The binder covers a largely helical surface of the target, where a strip of hydrophobic side chains runs between acidic and polar residues and continues onto the C-terminal loop. The target is a Chryseobacterium protein from a nuclease family of the HNH/ENDO VII superfamily with a conserved AHH motif, and the sequence may be one domain of it.

Target sequence: MAKEFEQAHHLIPIELITNQKVGEFIRKAINGGFEFNGKINAKWLKQFSSKFEHLKDGVHASHPQYTNRVVDFIENTVKTELGKSLSQVSKQEAKEVLEIVSQSLDEIITVNKNMKINDIIF

Starting minibinder, 84 residues: QDEELLEQLEEERSELQDFLNRVYHDVFRARRRERAAAASSSSARRAEASAAYRAARARFRKLARLLELITEVIRELRSRLAHQ

The predicted pose of the binder on its target:
Amino acid sequence: MAKEFEQAHHLIPIELITNQKVGEFIRKAINGGFEFNGKINAKWLKQFSSKFEHLKDGVHASHPQYTNRVVDFIENTVKTELGKSLSQVSKQEAKEVLEIVSQSLDEIITVNKNMKINDIIF
Amino acid sequence: QDEELLEQLEEERSELQDFLNRVYHDVFRARRRERAAAASSSSARRAEASAAYRAARARFRKLARLLELITEVIRELRSRLAHQ
């Protein structure tokens, strides 16, 4: 029987906390109560075999296109739905935005589970 | 020809991506309405808002699946052209 190994991945990637475009917005959302390390922003991915024992190396570096699409997703959400700059959004609104963004990313990844995350178009 | 088909599929994928984005905004609005309705004393309004949110999410997942399908077809076609 194949051994399954799951890793928790941030739906909104951790490198975005210091991103030039959205980092301040994300930190504001965290101050507003967004659980960045909570279940709302986590997705468990199964890996086969004990041979896949490295947990954190490469995951961050393996999806730059996904990370850029998430930045666009956040910016487009705020522009379209709130009509404000990222800096003008309240911390409660920022929390709400990221919760909905994370849930939508979860669904995108779920339907694309057989595709490399960096290749997923959204 | 395969090159022309690839260009057509990439344009269609771009249109599906735009459509997915529009449906995503429906999900966003429906979720906000559901959260606002949670404070209502009317169970009918809460149920209506919940149903609308679930329906928007279902449309979103359906489009995400279509976008995945066309992306896989494009990838396979590109691979075929690279081996000509």

All structures and outcomes here come from comparing computer predictions, not from measurements. At the start, helix 1 of the binder sets Tyr24 and Phe28 against a patch that includes target Phe73, Thr77, Val97 and Ile100. Helix 2 rests Phe60 on target Ile108, and arginines from both helices pair with target carboxylates. Each step makes replacements in the parent sequence, meaning the best binder so far, and only an improvement is carried forward.

Step 1 is R57V, and we'd expect this variant to bind more weakly than the parent sequence. Binder Arg57, on helix 2, forms a salt bridge with target Glu107. Valine still touches that glutamate but cannot pair with its charge, and a new hydrogen bond from binder Arg31 to target Gln103 apparently does not cover the loss.

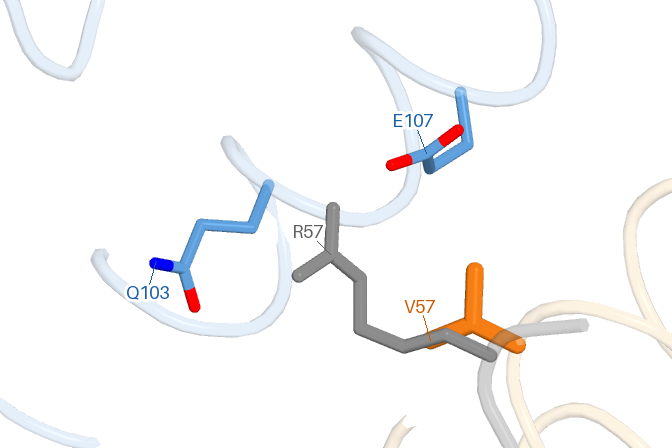
R57V beside target Gln103 and Glu107, with the old side chain in gray, the new one in orange and target residues in blue. These views use one predicted model apiece and draw its polar contacts as dashes; only those that persist from model to model count as bonds in the text.

In step 2, Q17K/Y24H/F28V/S43R likely loses to the parent sequence on predicted binding, and by a wide margin. On binder helix 1, Lys17 lacks the glutamine's hydrogen bond to the backbone of target Phe122, and Val28 falls short of target Thr77 and Val97. Binder His24 hydrogen bonds to target Thr77 and Ser104, while binder Arg43 makes no steady contact. Binder Arg32 also parts from target Glu96. No single replacement can be assigned the loss.

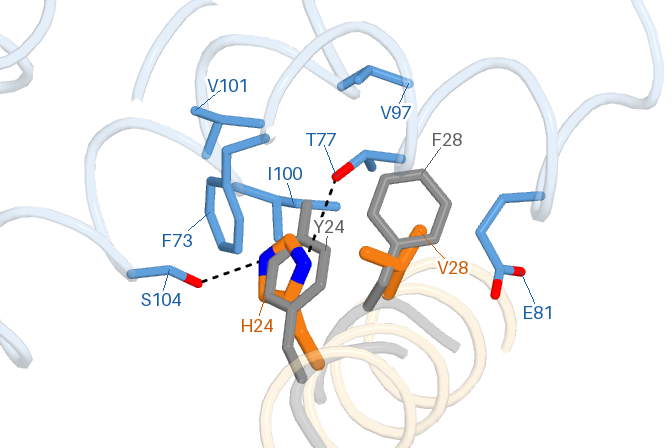
Y24H and F28V with target Phe73, Thr77, Glu81, Val97, Ile100, Val101 and Ser104.

Step 3 makes R65Y, and the modelled grip on the target loosens sharply. At this helix 2 position, arginine and tyrosine alike only graze target Val111, so the contacts do not explain the drop.

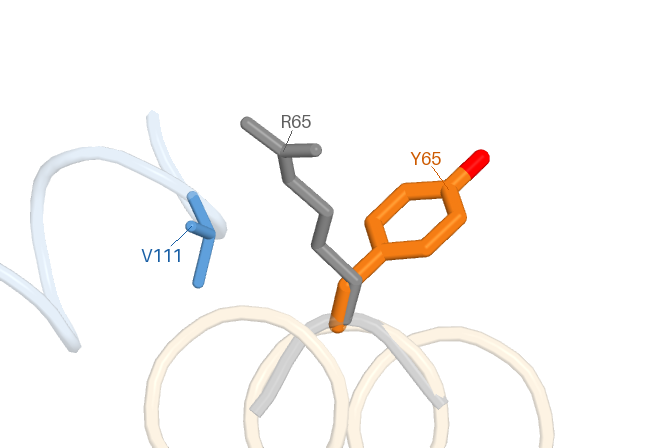
R65Y next to target Val111.

With the parent sequence as the baseline, R29A/R57M/R61K/E72R in step 4 greatly lowers predicted affinity. The variant cannot be placed reliably, so its contacts are unknown. In the parent, binder Arg29 pairs with target Glu81, binder Arg57 and Arg61 pair with target Glu107, and binder Glu72 brushes target Met115. Removing the charges at 29 and 57 is a plausible cause, though neither is isolated here.

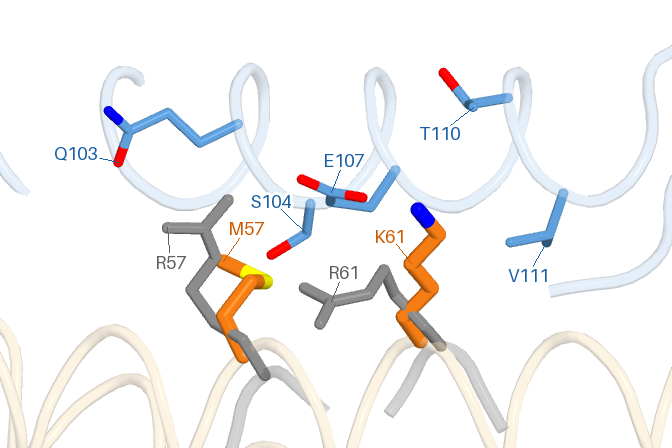
R61K and R57M with target Gln103, Ser104, Glu107, Thr110 and Val111.

As a result of Y24R/R32K/R57K/E68I in step 5, computed affinity decreases steeply, again with no dependable pose. The binder gives up the Tyr24 ring that lies on target Phe73, shortens its charged links to target Glu96 and Glu107, and replaces the glutamate beside target Asn112 and Met115. An arginine in the largely hydrophobic site of position 24 may be especially costly.

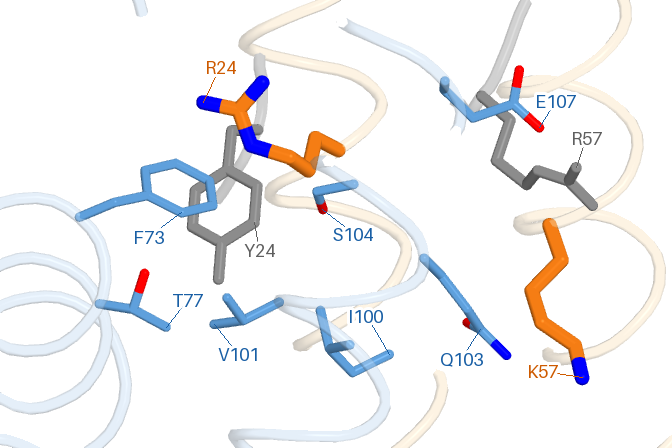
Y24R and R57K with target Phe73, Thr77, Ile100, Val101, Gln103, Ser104 and Glu107.

For F28M/R29M/R65N/E68F, step 6, we'd expect binding to be much weaker than the parent's. Where this variant sits is uncertain. Flexible, neutral methionines replace both the binder ring that covers target Val97 and Ile100 and the charge that pairs with target Glu81. The helix 2 replacements, near target Val111 and Met115 in the parent, may also contribute.

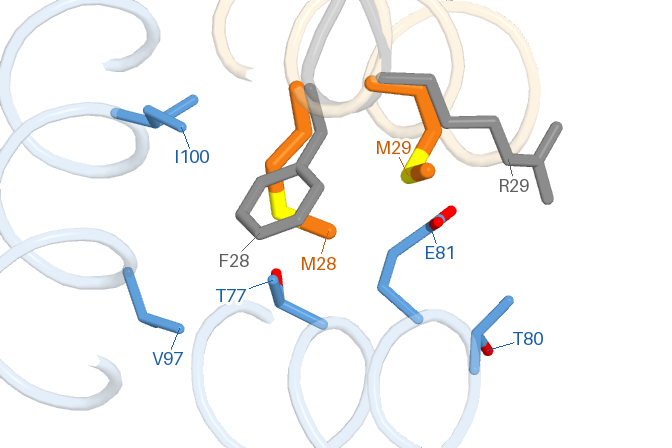
F28M and R29M laid onto the earlier design's pose, with target Thr77, Thr80, Glu81, Val97 and Ile100.

Step 7 takes F28V alone, which is predicted to lose heavily to the parent sequence on binding. Binder Phe28 spans target Thr77, Glu81, Val97 and Ile100, and with the short, branched valine no convincing complex emerges. In this parent, the ring appears to anchor helix 1.

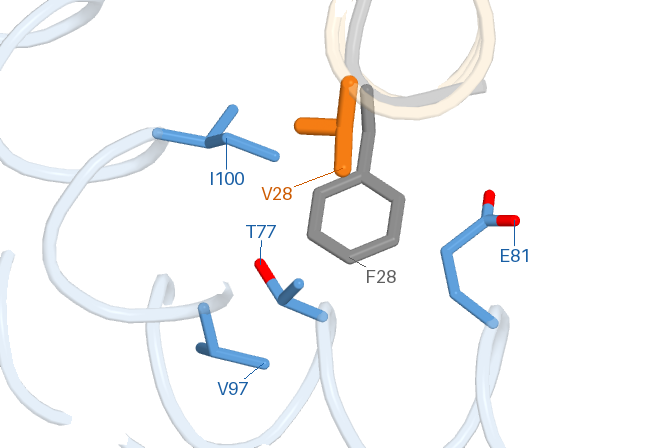
F28V laid onto the earlier design's pose, with target Thr77, Glu81, Val97 and Ile100.

In step 8, the predicted grip of the Y24F/R35L/R61K/R75L variant loosens. Binder Phe24 reaches target Ile100 but has no hydroxyl to hydrogen bond with target Thr77. Binder Leu35 and Leu75 touch target Glu96 and Asp119, and binder Lys61 touches target Glu107, but none keeps the salt bridge of the arginine it replaces. Taken together, trading polar bonds for simple packing seems unfavorable.

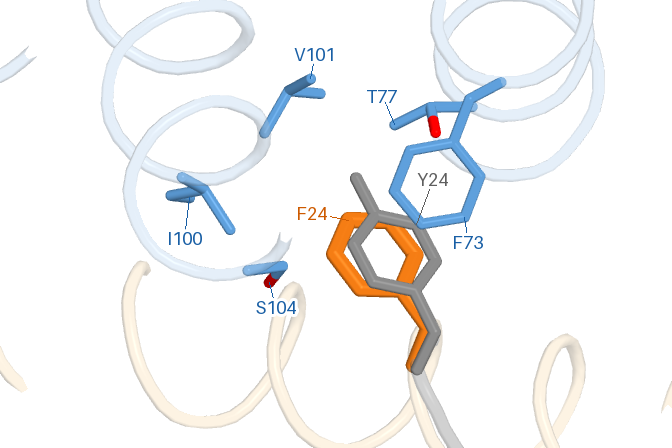
Y24F among target Phe73, Thr77, Ile100, Val101 and Ser104.

Step 9, R13Q, raises predicted affinity above the parent's baseline. Both side chains make only glancing contact with target Ile121 from helix 1, so the contacts offer no clear reason. A smaller, uncharged residue may be easier to accommodate at this hydrophobic edge. The R13Q variant becomes the parent sequence.

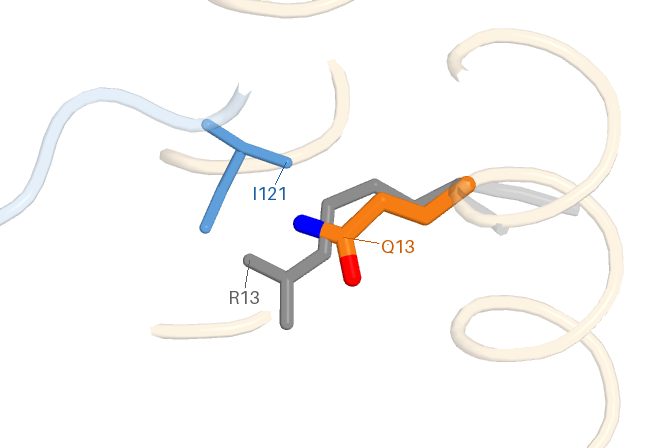
R13Q next to target Ile121.

As a result of R31E in step 10, expected affinity decreases. Either residue leans from helix 1 onto target Ile100, and binder Arg35 and Arg75 even gain packing against target Glu96 and Asp119. The likelier cause is the charge reversal, which brings a carboxylate close to an already acidic surface.

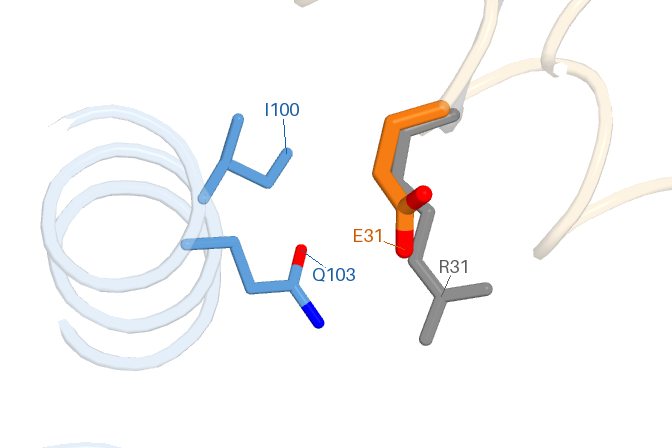
R31E beside target Ile100 and Gln103.

Step 11 is Q13F, for which we'd expect far weaker binding than the parent's. The new ring settles on target Ile121, which the glutamine hardly reaches. However, binder Leu67 loses that same isoleucine, and binder Gln17 and Leu20 no longer pack against target Phe122. The bulky ring seems to crowd its neighbors off the target's C-terminal loop.

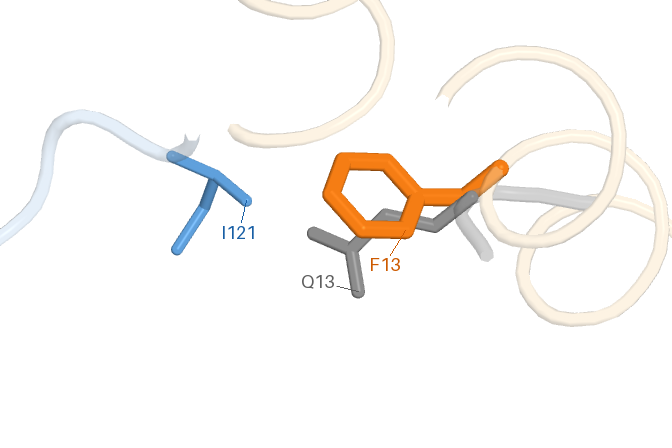
Q13F next to target Ile121.

Against the parent sequence, Q17A/Y24H/R35I/E68A in step 12 likely wins on computed binding. Binder His24 keeps the tyrosine's contact with target Phe73 and hydrogen bond to Thr77, adds a hydrogen bond to target Ser104, and meets target Ile100 and Val101. Its compact ring has two nitrogens, which suits a site lined by both hydroxyls and hydrophobic groups. Binder Ala17 stays on target Phe122 without the backbone hydrogen bond, binder Ile35 exchanges salt bridges for packing on target Glu96, and binder Ala68 touches target Val111 instead of Asn112 and Met115.

Nearby, binder Leu20 moves from target Phe122 to Ile108 and binder Val27 reaches target Ile100, suggesting that helix 1 reseats. The credit belongs to the set, especially as Y24H also appears in the unsuccessful step 2. All four replacements join R13Q in the parent sequence.

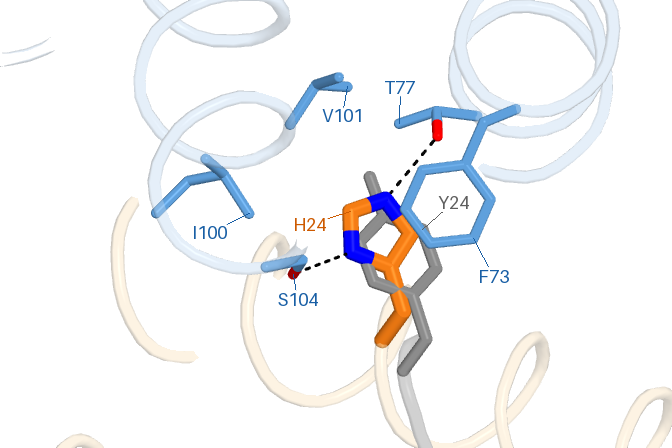
Y24H among target Phe73, Thr77, Ile100, Val101 and Ser104.

With Y53H/R57K/F60P/A64H in step 13, the modelled grip loosens greatly. In the parent, binder Tyr53 and Arg57 hydrogen bond to target Gln103, the arginine pairs with target Glu107, and binder Phe60 covers target Ser104, Glu107 and Ile108. None of their replacements holds a lasting contact, and proline probably distorts helix 2. Binder His64 gains packing on target Ile108 and Val111, evidently too little to compensate.

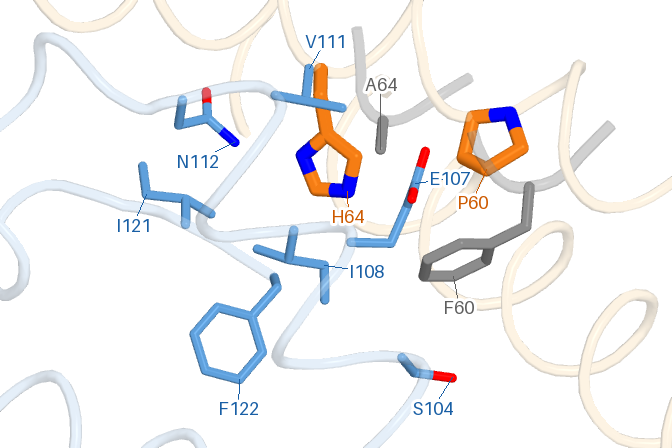
A64H and F60P with target Ser104, Glu107, Ile108, Val111, Asn112, Ile121 and Phe122.

Step 14 applies F28V to the current parent, and it keeps predicted affinity at about baseline. Valine retains target Glu81 and Ile100 while losing target Thr77, Leu82, Glu96 and Val97. Meanwhile, binder His24, Arg29 and Tyr53 gain packing on target Thr77, Glu81 and Ile100, respectively. The contrast with step 7 suggests that the revised interface depends less on this ring. With no gain, the parent keeps Phe28.

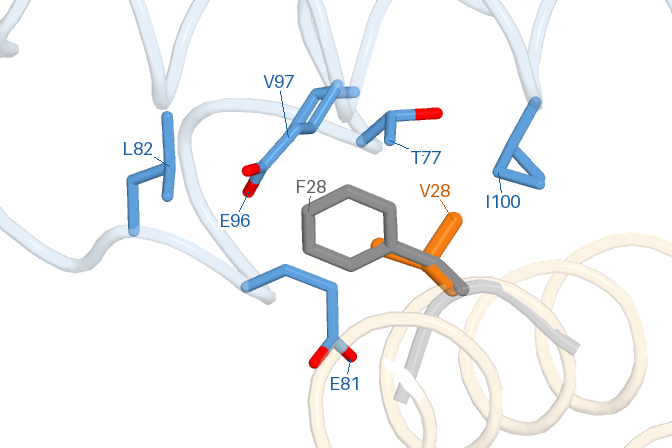
F28V with target Thr77, Glu81, Leu82, Glu96, Val97 and Ile100.

As a result of F60H in step 15, computed affinity decreases. Histidine still lies on target Ser104 and Ile108 and now hydrogen bonds to target Glu107, while binder Phe28 slips off target Thr77. A polar ring is probably a poorer cover for the isoleucine, at a cost the new hydrogen bond does not repay.

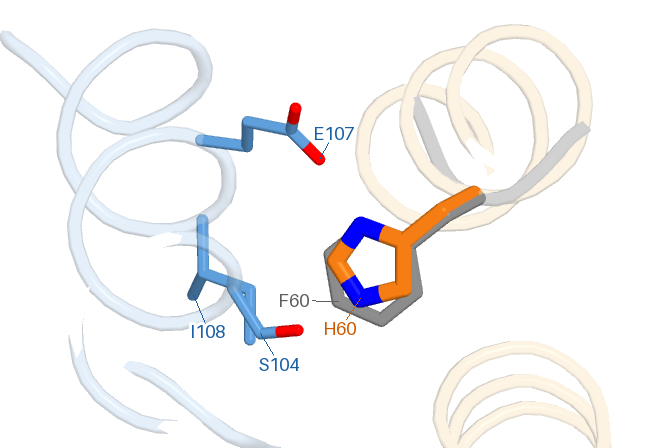
F60H beside target Ser104, Glu107 and Ile108.

For R75M, step 16, we'd expect binding on par with the parent's. In this parent, binder Arg75 on helix 2 rests on target Met115 without a salt bridge. Methionine keeps that contact and also touches target Asp119, so a long side chain seems sufficient with or without the charge. The parent sequence is unchanged.

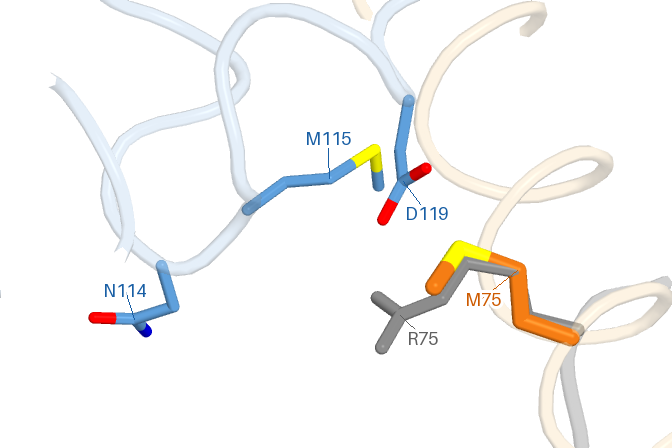
R75M with target Asn114, Met115 and Asp119.

In step 17, T71Y likely loses to the parent sequence on modelled binding. Threonine and tyrosine both contact target Met115 from helix 2, but with tyrosine present, binder Arg75 leaves that methionine and binder Gln13 leaves target Ile121. As in step 11, a large ring beside the target's loop may displace other contacts.

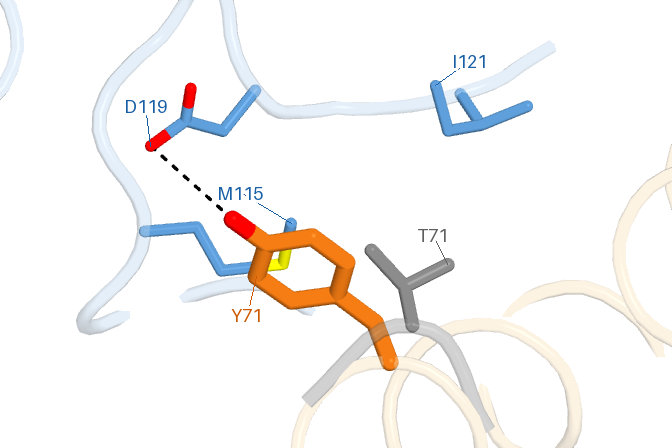
T71Y with target Met115, Asp119 and Ile121.

Step 18 makes L67V, and the predicted grip neither tightens nor loosens appreciably. Binder Leu67 on helix 2 only skims target Ile121 and Phe122, whereas valine sits against the isoleucine. Either aliphatic residue seems adequate here, and the parent keeps leucine.

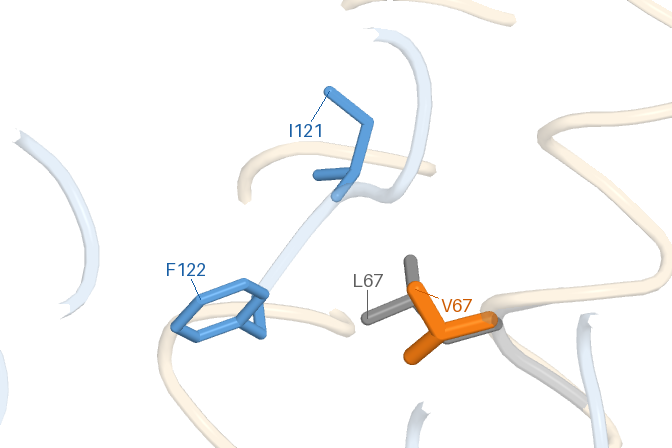
L67V beside target Ile121 and Phe122.

Relative to the parent sequence, R32P in step 19 lowers expected affinity substantially. Binder Arg32 forms salt bridges with target Glu93 and Glu96, while proline has no stable contact. Proline also lacks the backbone NH that a helix needs, and contacts shift well along helix 1, with binder Leu20 losing target Ile108 and binder His24 losing target Val101. Both lost charge and helix distortion may contribute.

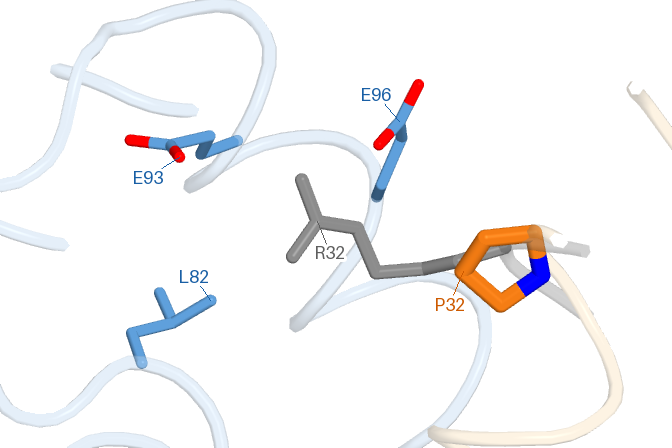
R32P with target Leu82, Glu93 and Glu96.

The best design overall is the one from step 12, which carries R13Q/Q17A/Y24H/R35I/E68A. It is predicted to bind far better than the starting design, and its interface is modelled with confidence.

Final sequence: QDEELLEQLEEEQSELADFLNRVHHDVFRARRREIAAAASSSSARRAEASAAYRAARARFRKLARLLALITEVIRELRSRLAHQ

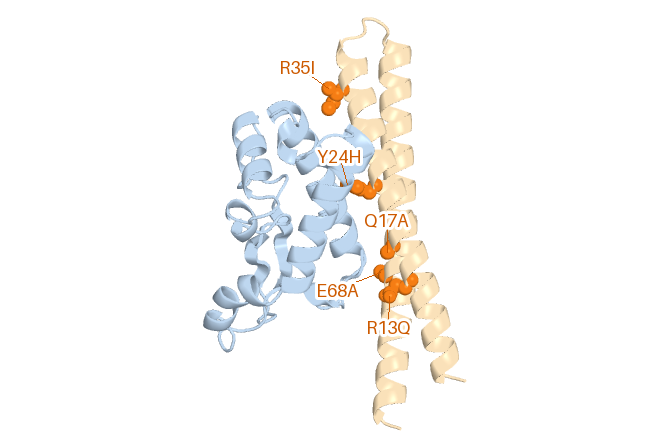
The whole final complex, with the target in pale blue, the binder in pale orange and the side chains that differ from the start as orange spheres.

Against this target, the predictions favor a core of rings at binder positions 24, 28 and 60. In the best combination, histidine at 24 packs among target Phe73, Ile100 and Val101 while hydrogen bonding to target Thr77 and Ser104. It comes with alanines at binder positions 17 and 68 and isoleucine at 35, and their separate contributions are unresolved. Position 60 prefers phenylalanine to histidine over target Ile108. Phenylalanine is also the safer choice at 28, since valine is tolerated only in the improved background.

Around that core, the predictions favor positive charge facing the target's glutamates. The clearest case is binder Arg57 with target Glu107, and the best design also pairs binder Arg29, Arg32 and Arg61 with acidic partners. Arginine does better than glutamate at binder position 31 and, for unclear reasons, much better than tyrosine at 65. Near the target's C-terminal loop, modest side chains suit the binder, with glutamine at 13 and threonine at 71, while 67 accepts valine and 75 accepts methionine. The changes to avoid are bulky aromatics at 13 or 71, added negative charge facing the acidic rim, and proline within either helix.